# A helical minibinder against glycine cleavage system H protein

Let us begin with a phenylalanine. It sat on a strand of our target, an arthropod glycine cleavage system H protein, with valines and acidic side chains around it.

Here is the target: MTLQRVCFQLTRQYVSKLSLLQSNKQTYCKLHHKYSSSASRLYTDRHEWIVVDKEIGTVGISKYAQESLGDVVFAQLPEPNTMVTEGAECGALESVKAASEIYSPVTGKVTEKNKEVEAKPGLINTNYYDKGWLFKVQLTKPDELKELMSEEQYQTFLKSDQEKADVEK

And here is the starting binder, 65 residues long: DLRREAEAIRRRRKILRYILKALQDFMDRNPGSPDFREAERMQREVLRIHRFLRSRYRRIKRRLQ

Backbone model:
């Protein structure tokens, strides 16, 4: 057994033990989960997500989207101080397998782009809800959030979209 | 012909994405390699070229509309 295989097996054992600890921590975090920001993520039918705090939205792509793309090797993100419009193309993500456009979930002014993602696009695959965010936007039309899907609505949408894709294949 | 130029750019962009994948895989698997800094430099250059070609491609596509 090579050193690389031994390290991989030890890593799997460590991750498995962390999952057990998280299960116990989740029992303690039941009250914390009620205050969790993960329940505030909103989604488009194009698989972008947004989390809004004090009219600043953080935008990324969903777990489903990055799985569908494969390993992301290139990202073009909107520049700070530019305007984006809900549903309009504002950037691109590319893998070996596919190229996909980024569409803004909301209308507003870009306040920040994630330069770390432009330098290391693989962060989108490994940290899609955390370090793999794409850009931040100051909302100018907050009512647009009402058209977005909650986590539960998005999961329902994914099941419907998957059934539609299977029929078309 | 603009259509032929767009298609040539698309094919070259795809080749560059394969190169970017290979560089990323190398850097991920070999963080302590003496070649890591060279791989990083190559990645920056290929990213710059790919960004230029993407911009060119999009300009051509707008003109073909």
């Amino acid at each position: 057994m090579t050193l690389q295989r031994v390290c991989f097996q030890l890593t799997r054992q460590y991750v498995s033990k962390l999952s057990l600890l998280q299960s116990n921590k989740q029992t303690y975090c039941k009250l914390h989960h009620k205050y969790s920001s993960s329940a505030s993520r909103l989604y488009t039918d194009r698989h972008e997500w947004i989390v809004v705090d004090k009219e600043i939205g953080t935008v990324g792509i969903s777990k489903y989207a990055q799985e569908s793309l494969g390993d992301v090797v290139f990202a073009q993100l909107p520049e700070p101080n530019t305007m984006v419009t809900e549903g309009a193309e504002c950037g691109a993500l590319e893998s070996v397998k596919a190229a996909s456009e980024i569409y803004s979930p909301v209308t507003g002014k870009v306040t920040e782009k994630n330069k770390e993602v432009e330098a290391k696009p693989g962060l989108i695959n490994t940290n899609y809800y955390d370090k793999g965010w794409l850009f931040k936007v100051q909302l100018t039309k907050p009512d647009e959030l009402k058209e977005l899907m909650s986590e539960e609505q998005y999961q329902t949408f994914l099941k419907s979209d998957q059934e539609k894709a299977d029929v078309e294949k | 012909d603009l259509r032929r130029e767009a298609e040539a750019i698309r094919r070259r962009r795809k080749i560059l994405r394969y190169i970017l994948k290979a560089l990323q895989d190398f850097m991920d698997r070999n963080p302590g390699s003496p070649d890591f800094r060279e791989a990083e430099r190559m990645q920056r250059e290929v990213l710059r070229i790919h960004r230029f070609l993407r911009s060119r491609y999009r300009r051509i596509k707008r003109r073909l509309q």

Every structure and every change in binding I describe was computed, and none was measured.

At the start, the binder's first helix brought Arg13 and Arg17 to target Glu94, Lys21 to Asp71, Tyr18 to Val96 and Leu20 to Val73. On its second helix, Leu47, His50, Arg51 and Arg54 gathered around that phenylalanine, target Phe74, while Arg58 paired with target Glu89. A script chose the substitutions, making each candidate from the best design so far, which I will call the parent.

## F52A+R58K

The F52A+R58K change seemed to help predicted binding, and this candidate became the parent. On the second helix, Lys58 kept the salt bridge that arginine had made with target Glu89, and position 52 had no steady target contact before or after. The binder shifted, bringing its Asp25 near the like-charged target Asp71. These contacts did not explain the gain, and neither substitution can take the credit alone.

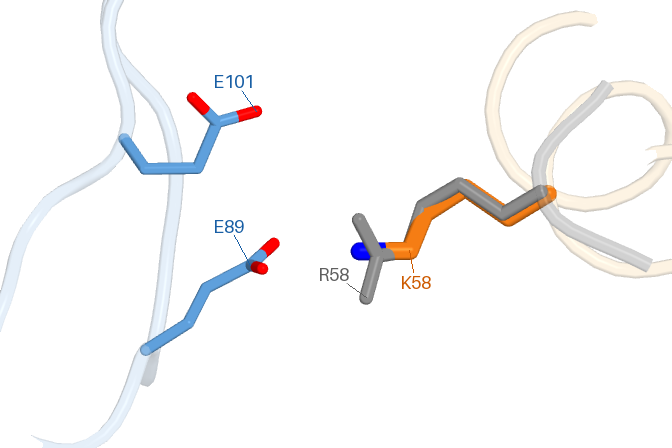
R58K beside target Glu89 and Glu101, with the old side chain gray, the new one orange and target residues blue. Throughout, dashed lines are the polar contacts of just the one model drawn; the text goes by what most predictions agree on, which may be fewer bonds.

## D1S

There was reason to expect that D1S made binding neither stronger nor weaker. Neither aspartate nor serine at the binder's tip held on to the target, although the pose moved and binder Ile19 met target Tyr14. The serine was not kept.

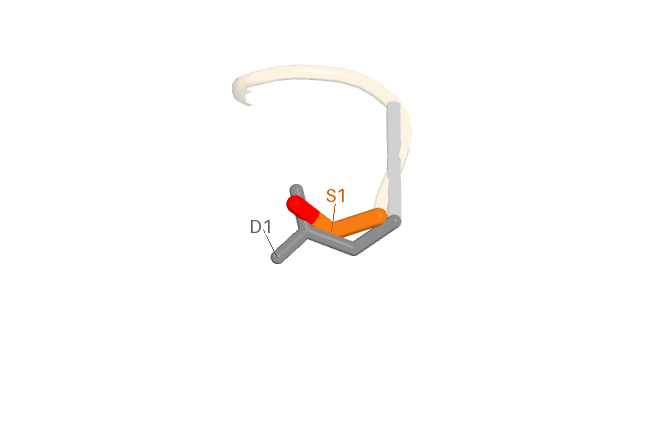
D1S, with the old binder laid onto the new pose and no target residue near enough to draw.

## K21T+K58A

On a quick pass, K21T+K58A seemed to hurt predicted binding badly. In the parent, Lys21 lay along target Val73 and Val96 and paired with Asp71, while Lys58 paired with target Glu89. The candidate could not be placed reliably and was dropped. Short, neutral side chains presumably could not replace those salt bridges.

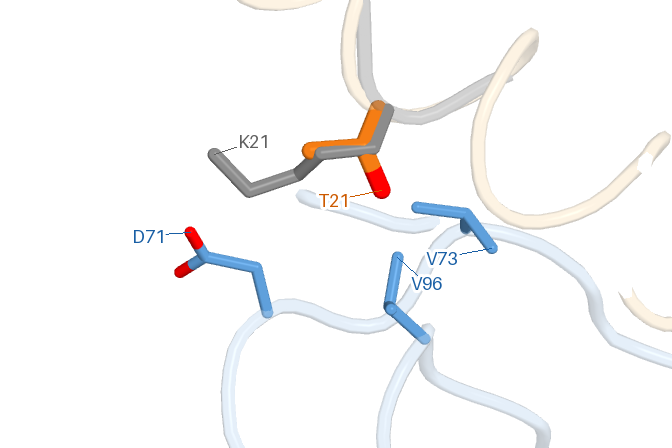
K21T laid onto the parent's pose, near target Asp71, Val73 and Val96.

## R17E+K21Q

Following R17E+K21Q, the target was predicted to be bound far worse than by the parent, which stayed. Binder Arg17 had rested against target Val73, formed a salt bridge with Glu94 and hydrogen-bonded to the Ser95 backbone. No dependable pose emerged, but glutamate there would probably repel Glu94, and Gln21 had no charge to offer target Asp71.

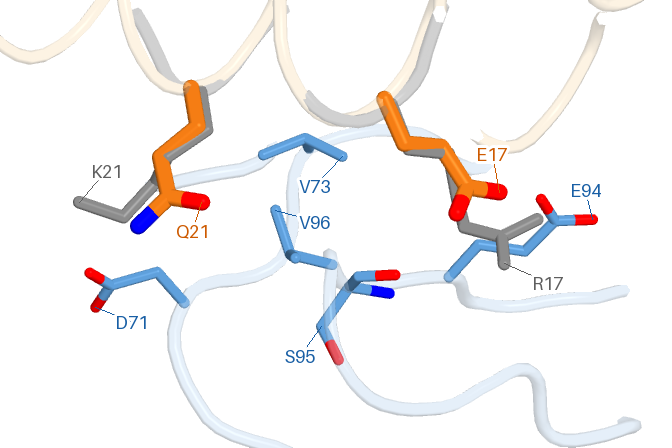
R17E+K21Q on the parent's pose, with target Asp71, Val73, Glu94, Ser95 and Val96.

## I19T

The I19T change seemed to hurt modelled binding and was set aside. Neither residue at this first-helix position touched the target consistently, so although the pose shifted, the contacts offered no explanation. Threonine is more polar than isoleucine and less comfortable in a helix, and either property may have mattered.

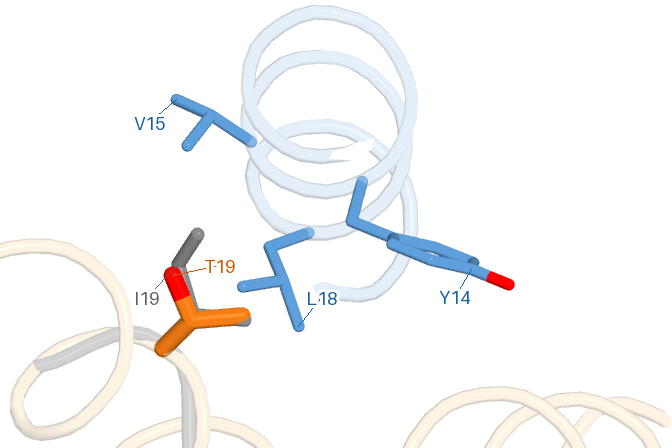
I19T near target Tyr14, Val15 and Leu18, with the old binder laid onto the new pose.

## Q43R+R51E

There was reason to expect weaker binding from Q43R+R51E. Binder Gln43 had only grazed target Ala119, whereas arginine, in a shifted pose, hydrogen-bonded to the backbone of Glu118 and Ala119. Binder Glu51 kept its contact with target Phe74 and a hydrogen bond to Gln76, but lost arginine's packing against Gln76 and its bond to the Ala75 backbone. Those losses, or a new carboxylate facing an acidic surface, perhaps outweighed the gains. The parent stood.

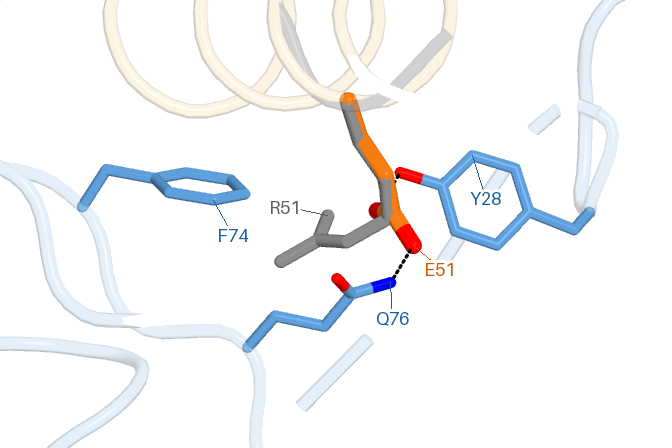
R51E with target Tyr28, Phe74 and Gln76, the old binder overlaid on the new pose.

## Y18D

A quick look at Y18D showed a large predicted loss, and it was discarded. Binder Tyr18 had leaned on target Val96, and with aspartate the binder found no convincing placement. Here we had a single substitution to blame. A short, charged side chain was probably a poor cover for a valine, particularly amid so much negative charge.

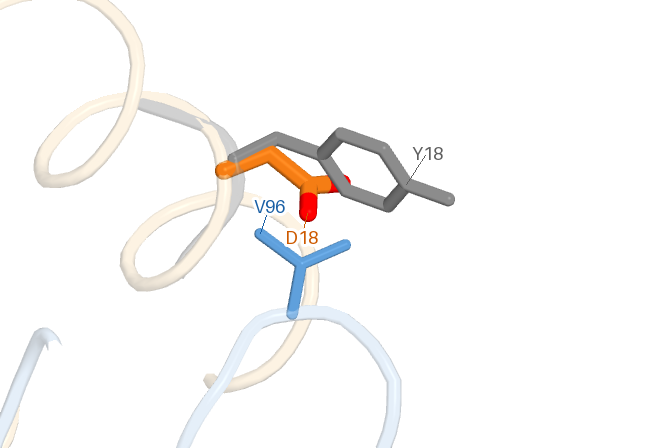
Y18D on the parent's pose, beside target Val96.

## R17Y+K58P

Following R17Y+K58P, binding was expected to fall far below the parent's. The candidate had no trustworthy pose and went no further. Tyrosine could not reproduce binder Arg17's salt bridge to target Glu94, nor proline that of Lys58 to target Glu89. Proline, lacking a backbone NH, may also have disturbed the second helix.

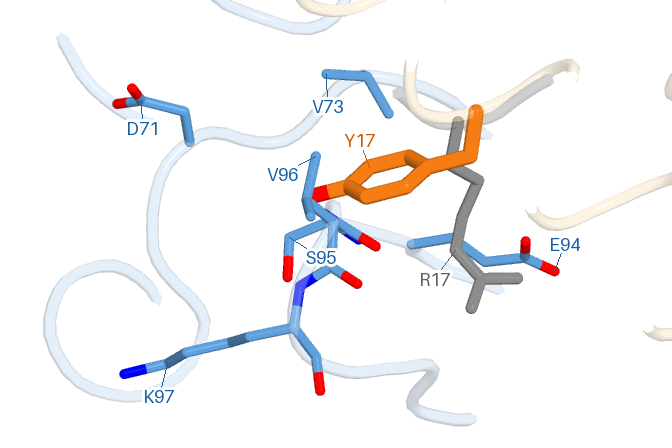
R17Y on the parent's pose, among target Asp71, Val73, Glu94, Ser95, Val96 and Lys97.

## R13A+R51K

The R13A+R51K change seemed to hurt greatly in the prediction, so the parent remained. The binder shifted, and Ala13 gave up arginine's salt bridge with target Glu94. Lys51 still touched target Phe74 but lost Gln76 and the Ala75 backbone. Notice that lysine preserved the charge without preserving arginine's hydrogen bonds, though we cannot tell which substitution cost more.

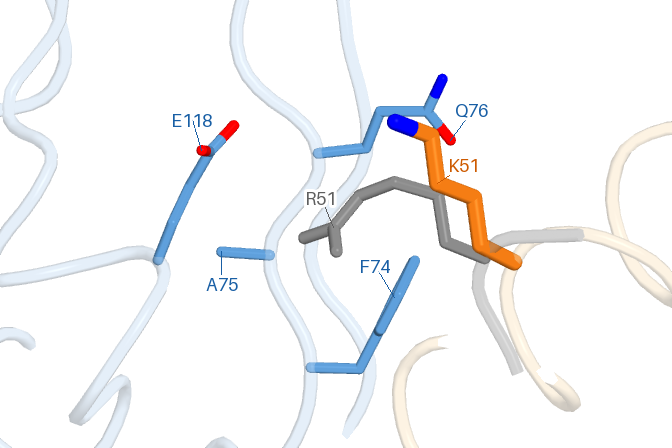
R51K with target Phe74, Ala75, Gln76 and Glu118.

## H50K+K58M

There was reason to expect that H50K+K58M made binding much weaker. Binder His50 had lain against target Phe74 while hydrogen-bonding to Glu94, a double role that a compact polar ring may fill better than a flexible lysine. Met58, meanwhile, had no charge for target Glu89. The new pose was too uncertain to interpret, and the candidate was dropped.

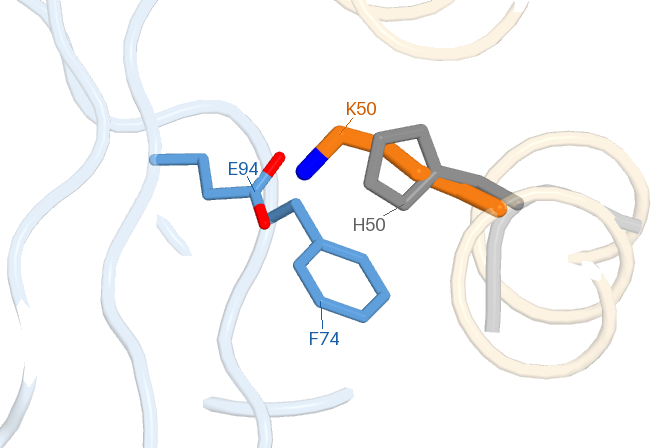
H50K on the parent's pose, beside target Phe74 and Glu94.

## H50E+R51M

On a quick pass, H50E+R51M looked very damaging to predicted binding, and it was not kept. Both parent residues had bordered target Phe74, and without them the binder's position was unresolved. I would infer that Glu50 put negative charge beside target Glu94, while Met51 could not supply arginine's hydrogen bonds to target Ala75 and Gln76.

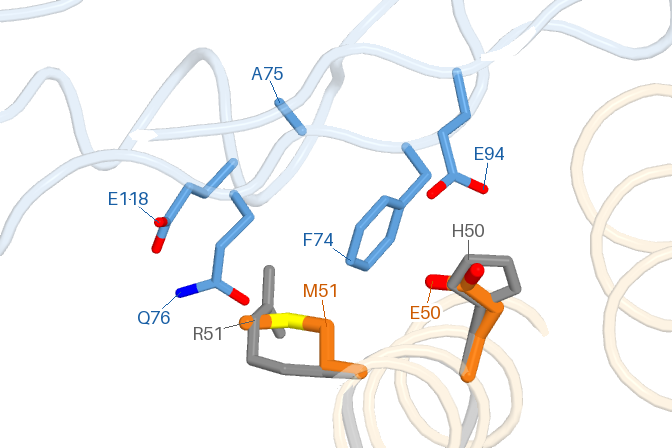
H50E+R51M on the parent's pose, with target Phe74, Ala75, Gln76, Glu94 and Glu118.

## L47F

Following L47F, the target was predicted to be bound better than by the parent. On the second helix, leucine had touched only target Phe74. Phenylalanine kept that contact and reached Ala119 and Pro121 as well. As the pose adjusted, binder His50 settled against target Glu94, Arg51 lost its hydrogen bonds to target Ala75 and Gln76, and Arg54 left Phe74. The larger ring's wider nonpolar coverage apparently more than repaid those losses, and Phe47 was carried forward.

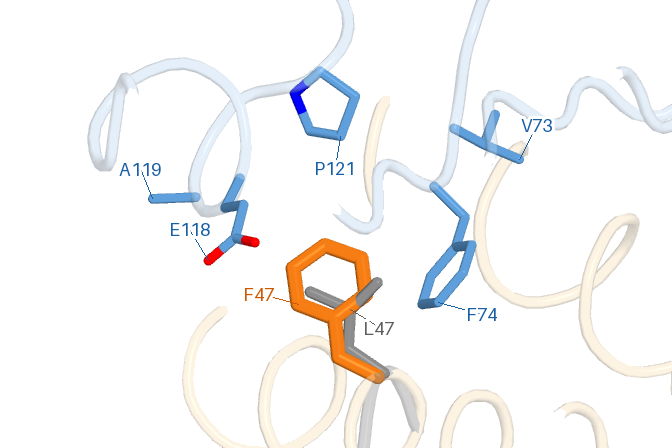
L47F with target Val73, Phe74, Glu118, Ala119 and Pro121, the old binder overlaid on the new pose.

## L16N+M27Q

The L16N+M27Q change seemed to help computed binding, and both substitutions entered the parent. Each replaced a nonpolar side chain on the first helix with an amide, and neither position had a lasting target contact before or after. The pose shifted, and binder His50 lost its packing against target Glu94. The contacts left this gain unexplained.

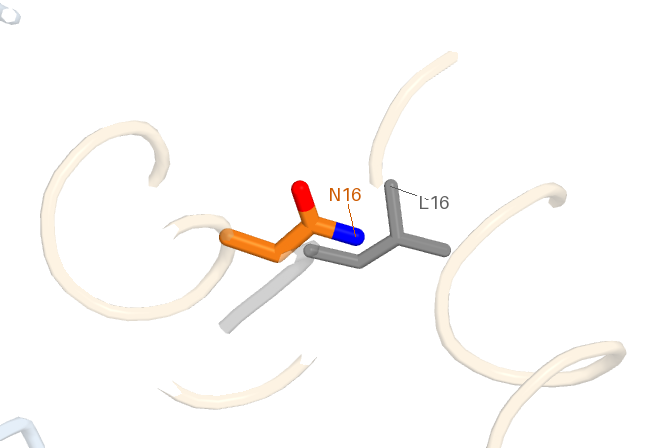
L16N, with no target residue close enough to draw.

## R17Y+F47R

There was reason to expect far weaker binding from R17Y+F47R, and the parent was retained. No reliable complex emerged. Tyr17 lacked the charge that had engaged target Glu94, and Arg47 brought a charged group to where a ring had covered target Phe74, Ala119 and Pro121. Either mismatch could have been responsible.

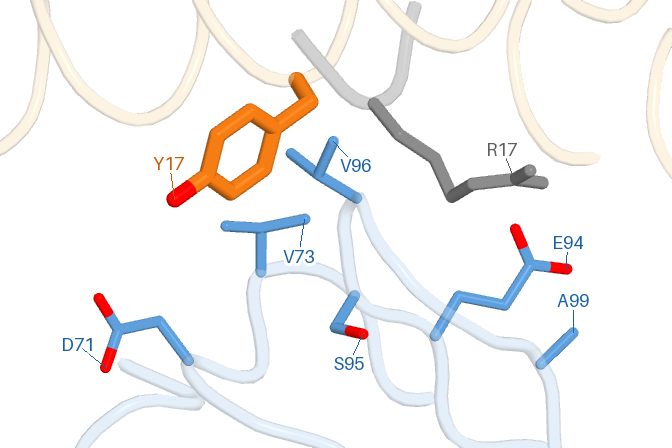
R17Y with target Asp71, Val73, Glu94, Ser95, Val96 and Ala99.

## M42K+R54Q

At a quick look, M42K+R54Q seemed to hurt predicted binding. Binder Met42 had nestled against target Leu3 and Cys7, contacts that lysine did not maintain in the shifted pose. Binder Arg54 had bridged to target Glu89 and Glu101 and rested on Ala92, whereas glutamine merely brushed Gln76. Both nonpolar contact and charge pairing were lost, and neither substitution was kept.

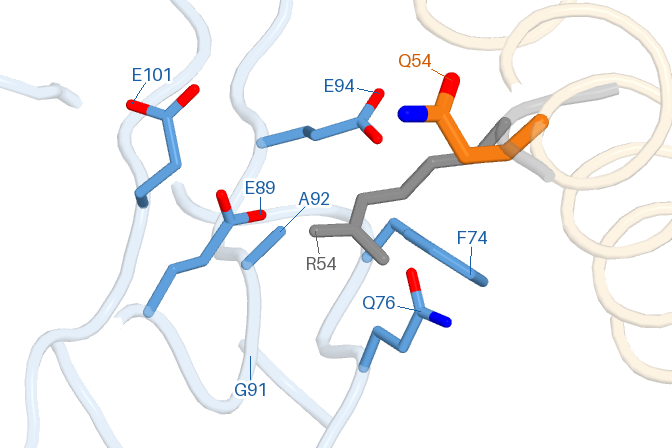
R54Q with target Phe74, Gln76, Glu89, Gly91, Ala92, Glu94 and Glu101.

## R17E+A22G

Following R17E+A22G, modelled binding was far worse than the parent's. The candidate had no credible pose and was discarded. Glu17 reversed the charge facing target Glu94. Gly22 removed the methyl group that had touched target Tyr14, and it may also have loosened the first helix.

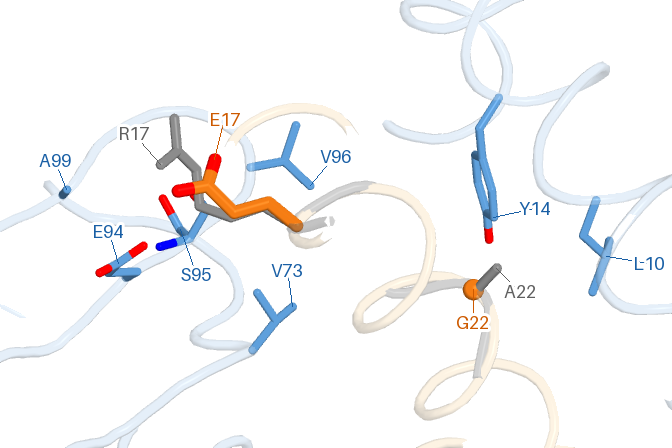
R17E+A22G on the parent's pose, with target Leu10, Tyr14, Val73, Glu94, Ser95, Val96 and Ala99.

## I19M

The I19M change seemed to do essentially nothing to predicted binding, so isoleucine stayed. In this parent, Ile19 touched target Thr11, while methionine touched Tyr14 instead. Taken with the earlier loss for threonine, this suggested that the position preferred a sizeable nonpolar side chain without demanding an exact shape.

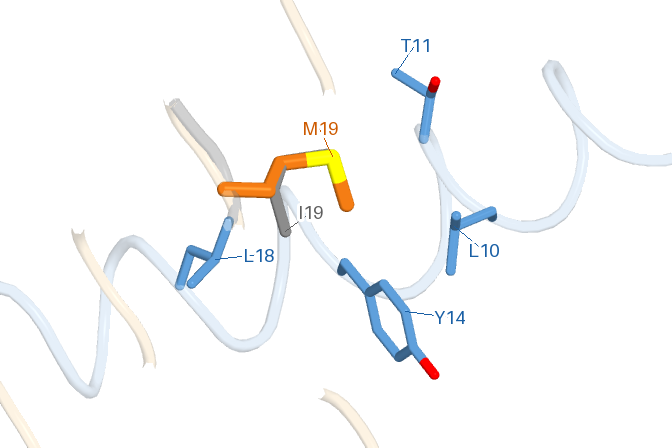
I19M near target Leu10, Thr11, Tyr14 and Leu18, with the old binder laid onto the new pose.

## F47N+R54H

There was reason to expect that F47N+R54H made binding much weaker. Binder Asn47 still met target Phe74 but no longer reached Ala119 or Pro121. Binder His54 lay against target Phe74 and Gln76, without arginine's salt bridges to Glu89 and Glu101. Binder Arg51 regained its hydrogen bonds and paired with target Glu118, but that apparently fell well short of compensating, and the parent stood.

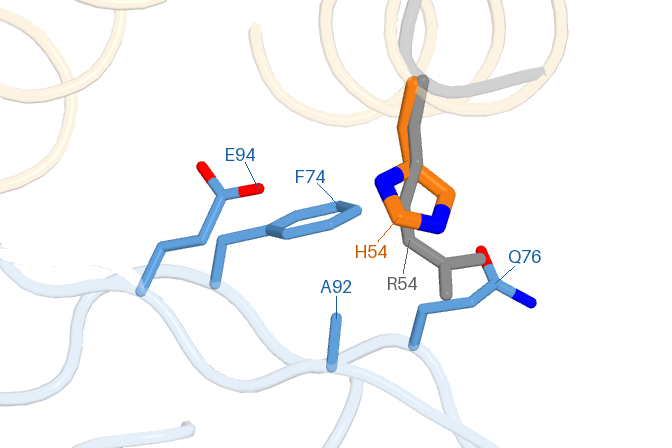
R54H with target Phe74, Gln76, Ala92 and Glu94, the old binder overlaid on the new pose.

## L16N+M27Q+L47F+F52A+R58K

The best design overall carried these five substitutions. It was predicted to bind far better than the start, with a confidently modelled interface.

Here is its sequence: DLRREAEAIRRRRKINRYILKALQDFQDRNPGSPDFREAERMQREVFRIHRALRSRYKRIKRRLQ

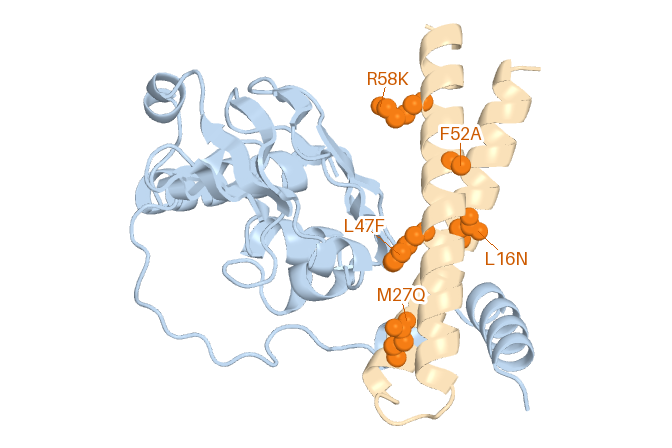
The whole final complex, target pale blue and binder pale orange, with side chains that differ from the start as orange spheres.

So what did this target want? The predictions favored nonpolar cover for Phe74 and the nearby valines, surrounded by long, positive side chains. The clearest gain came from phenylalanine at binder position 47, spanning target Phe74, Ala119 and Pro121. Beside it, the favored design kept His50 against target Phe74 and Glu94, Arg51 against Phe74 and Gln76, and Met42 against Leu3 and Cys7. On the first helix, single substitutions supported keeping Tyr18 over target Val96 and a nonpolar residue at position 19.

For the target's acids, the predictions favored binder Arg13 and Arg17 at Glu94, Lys21 at Asp71, Arg54 at Glu89 and Glu101, and Lys58 at Glu89. These were only ever changed in double substitutions, so their individual worth remained uncertain. Away from the interface, amides at 16 and 27 and alanine at 52 accompanied gains that the contacts did not explain.

What the predictions disfavored was adding acidic side chains to the binding face, stripping away its salt bridges, or exchanging its aromatic rings for polar or charged groups. Proline and glycine within the helices also looked risky, though neither was tried alone.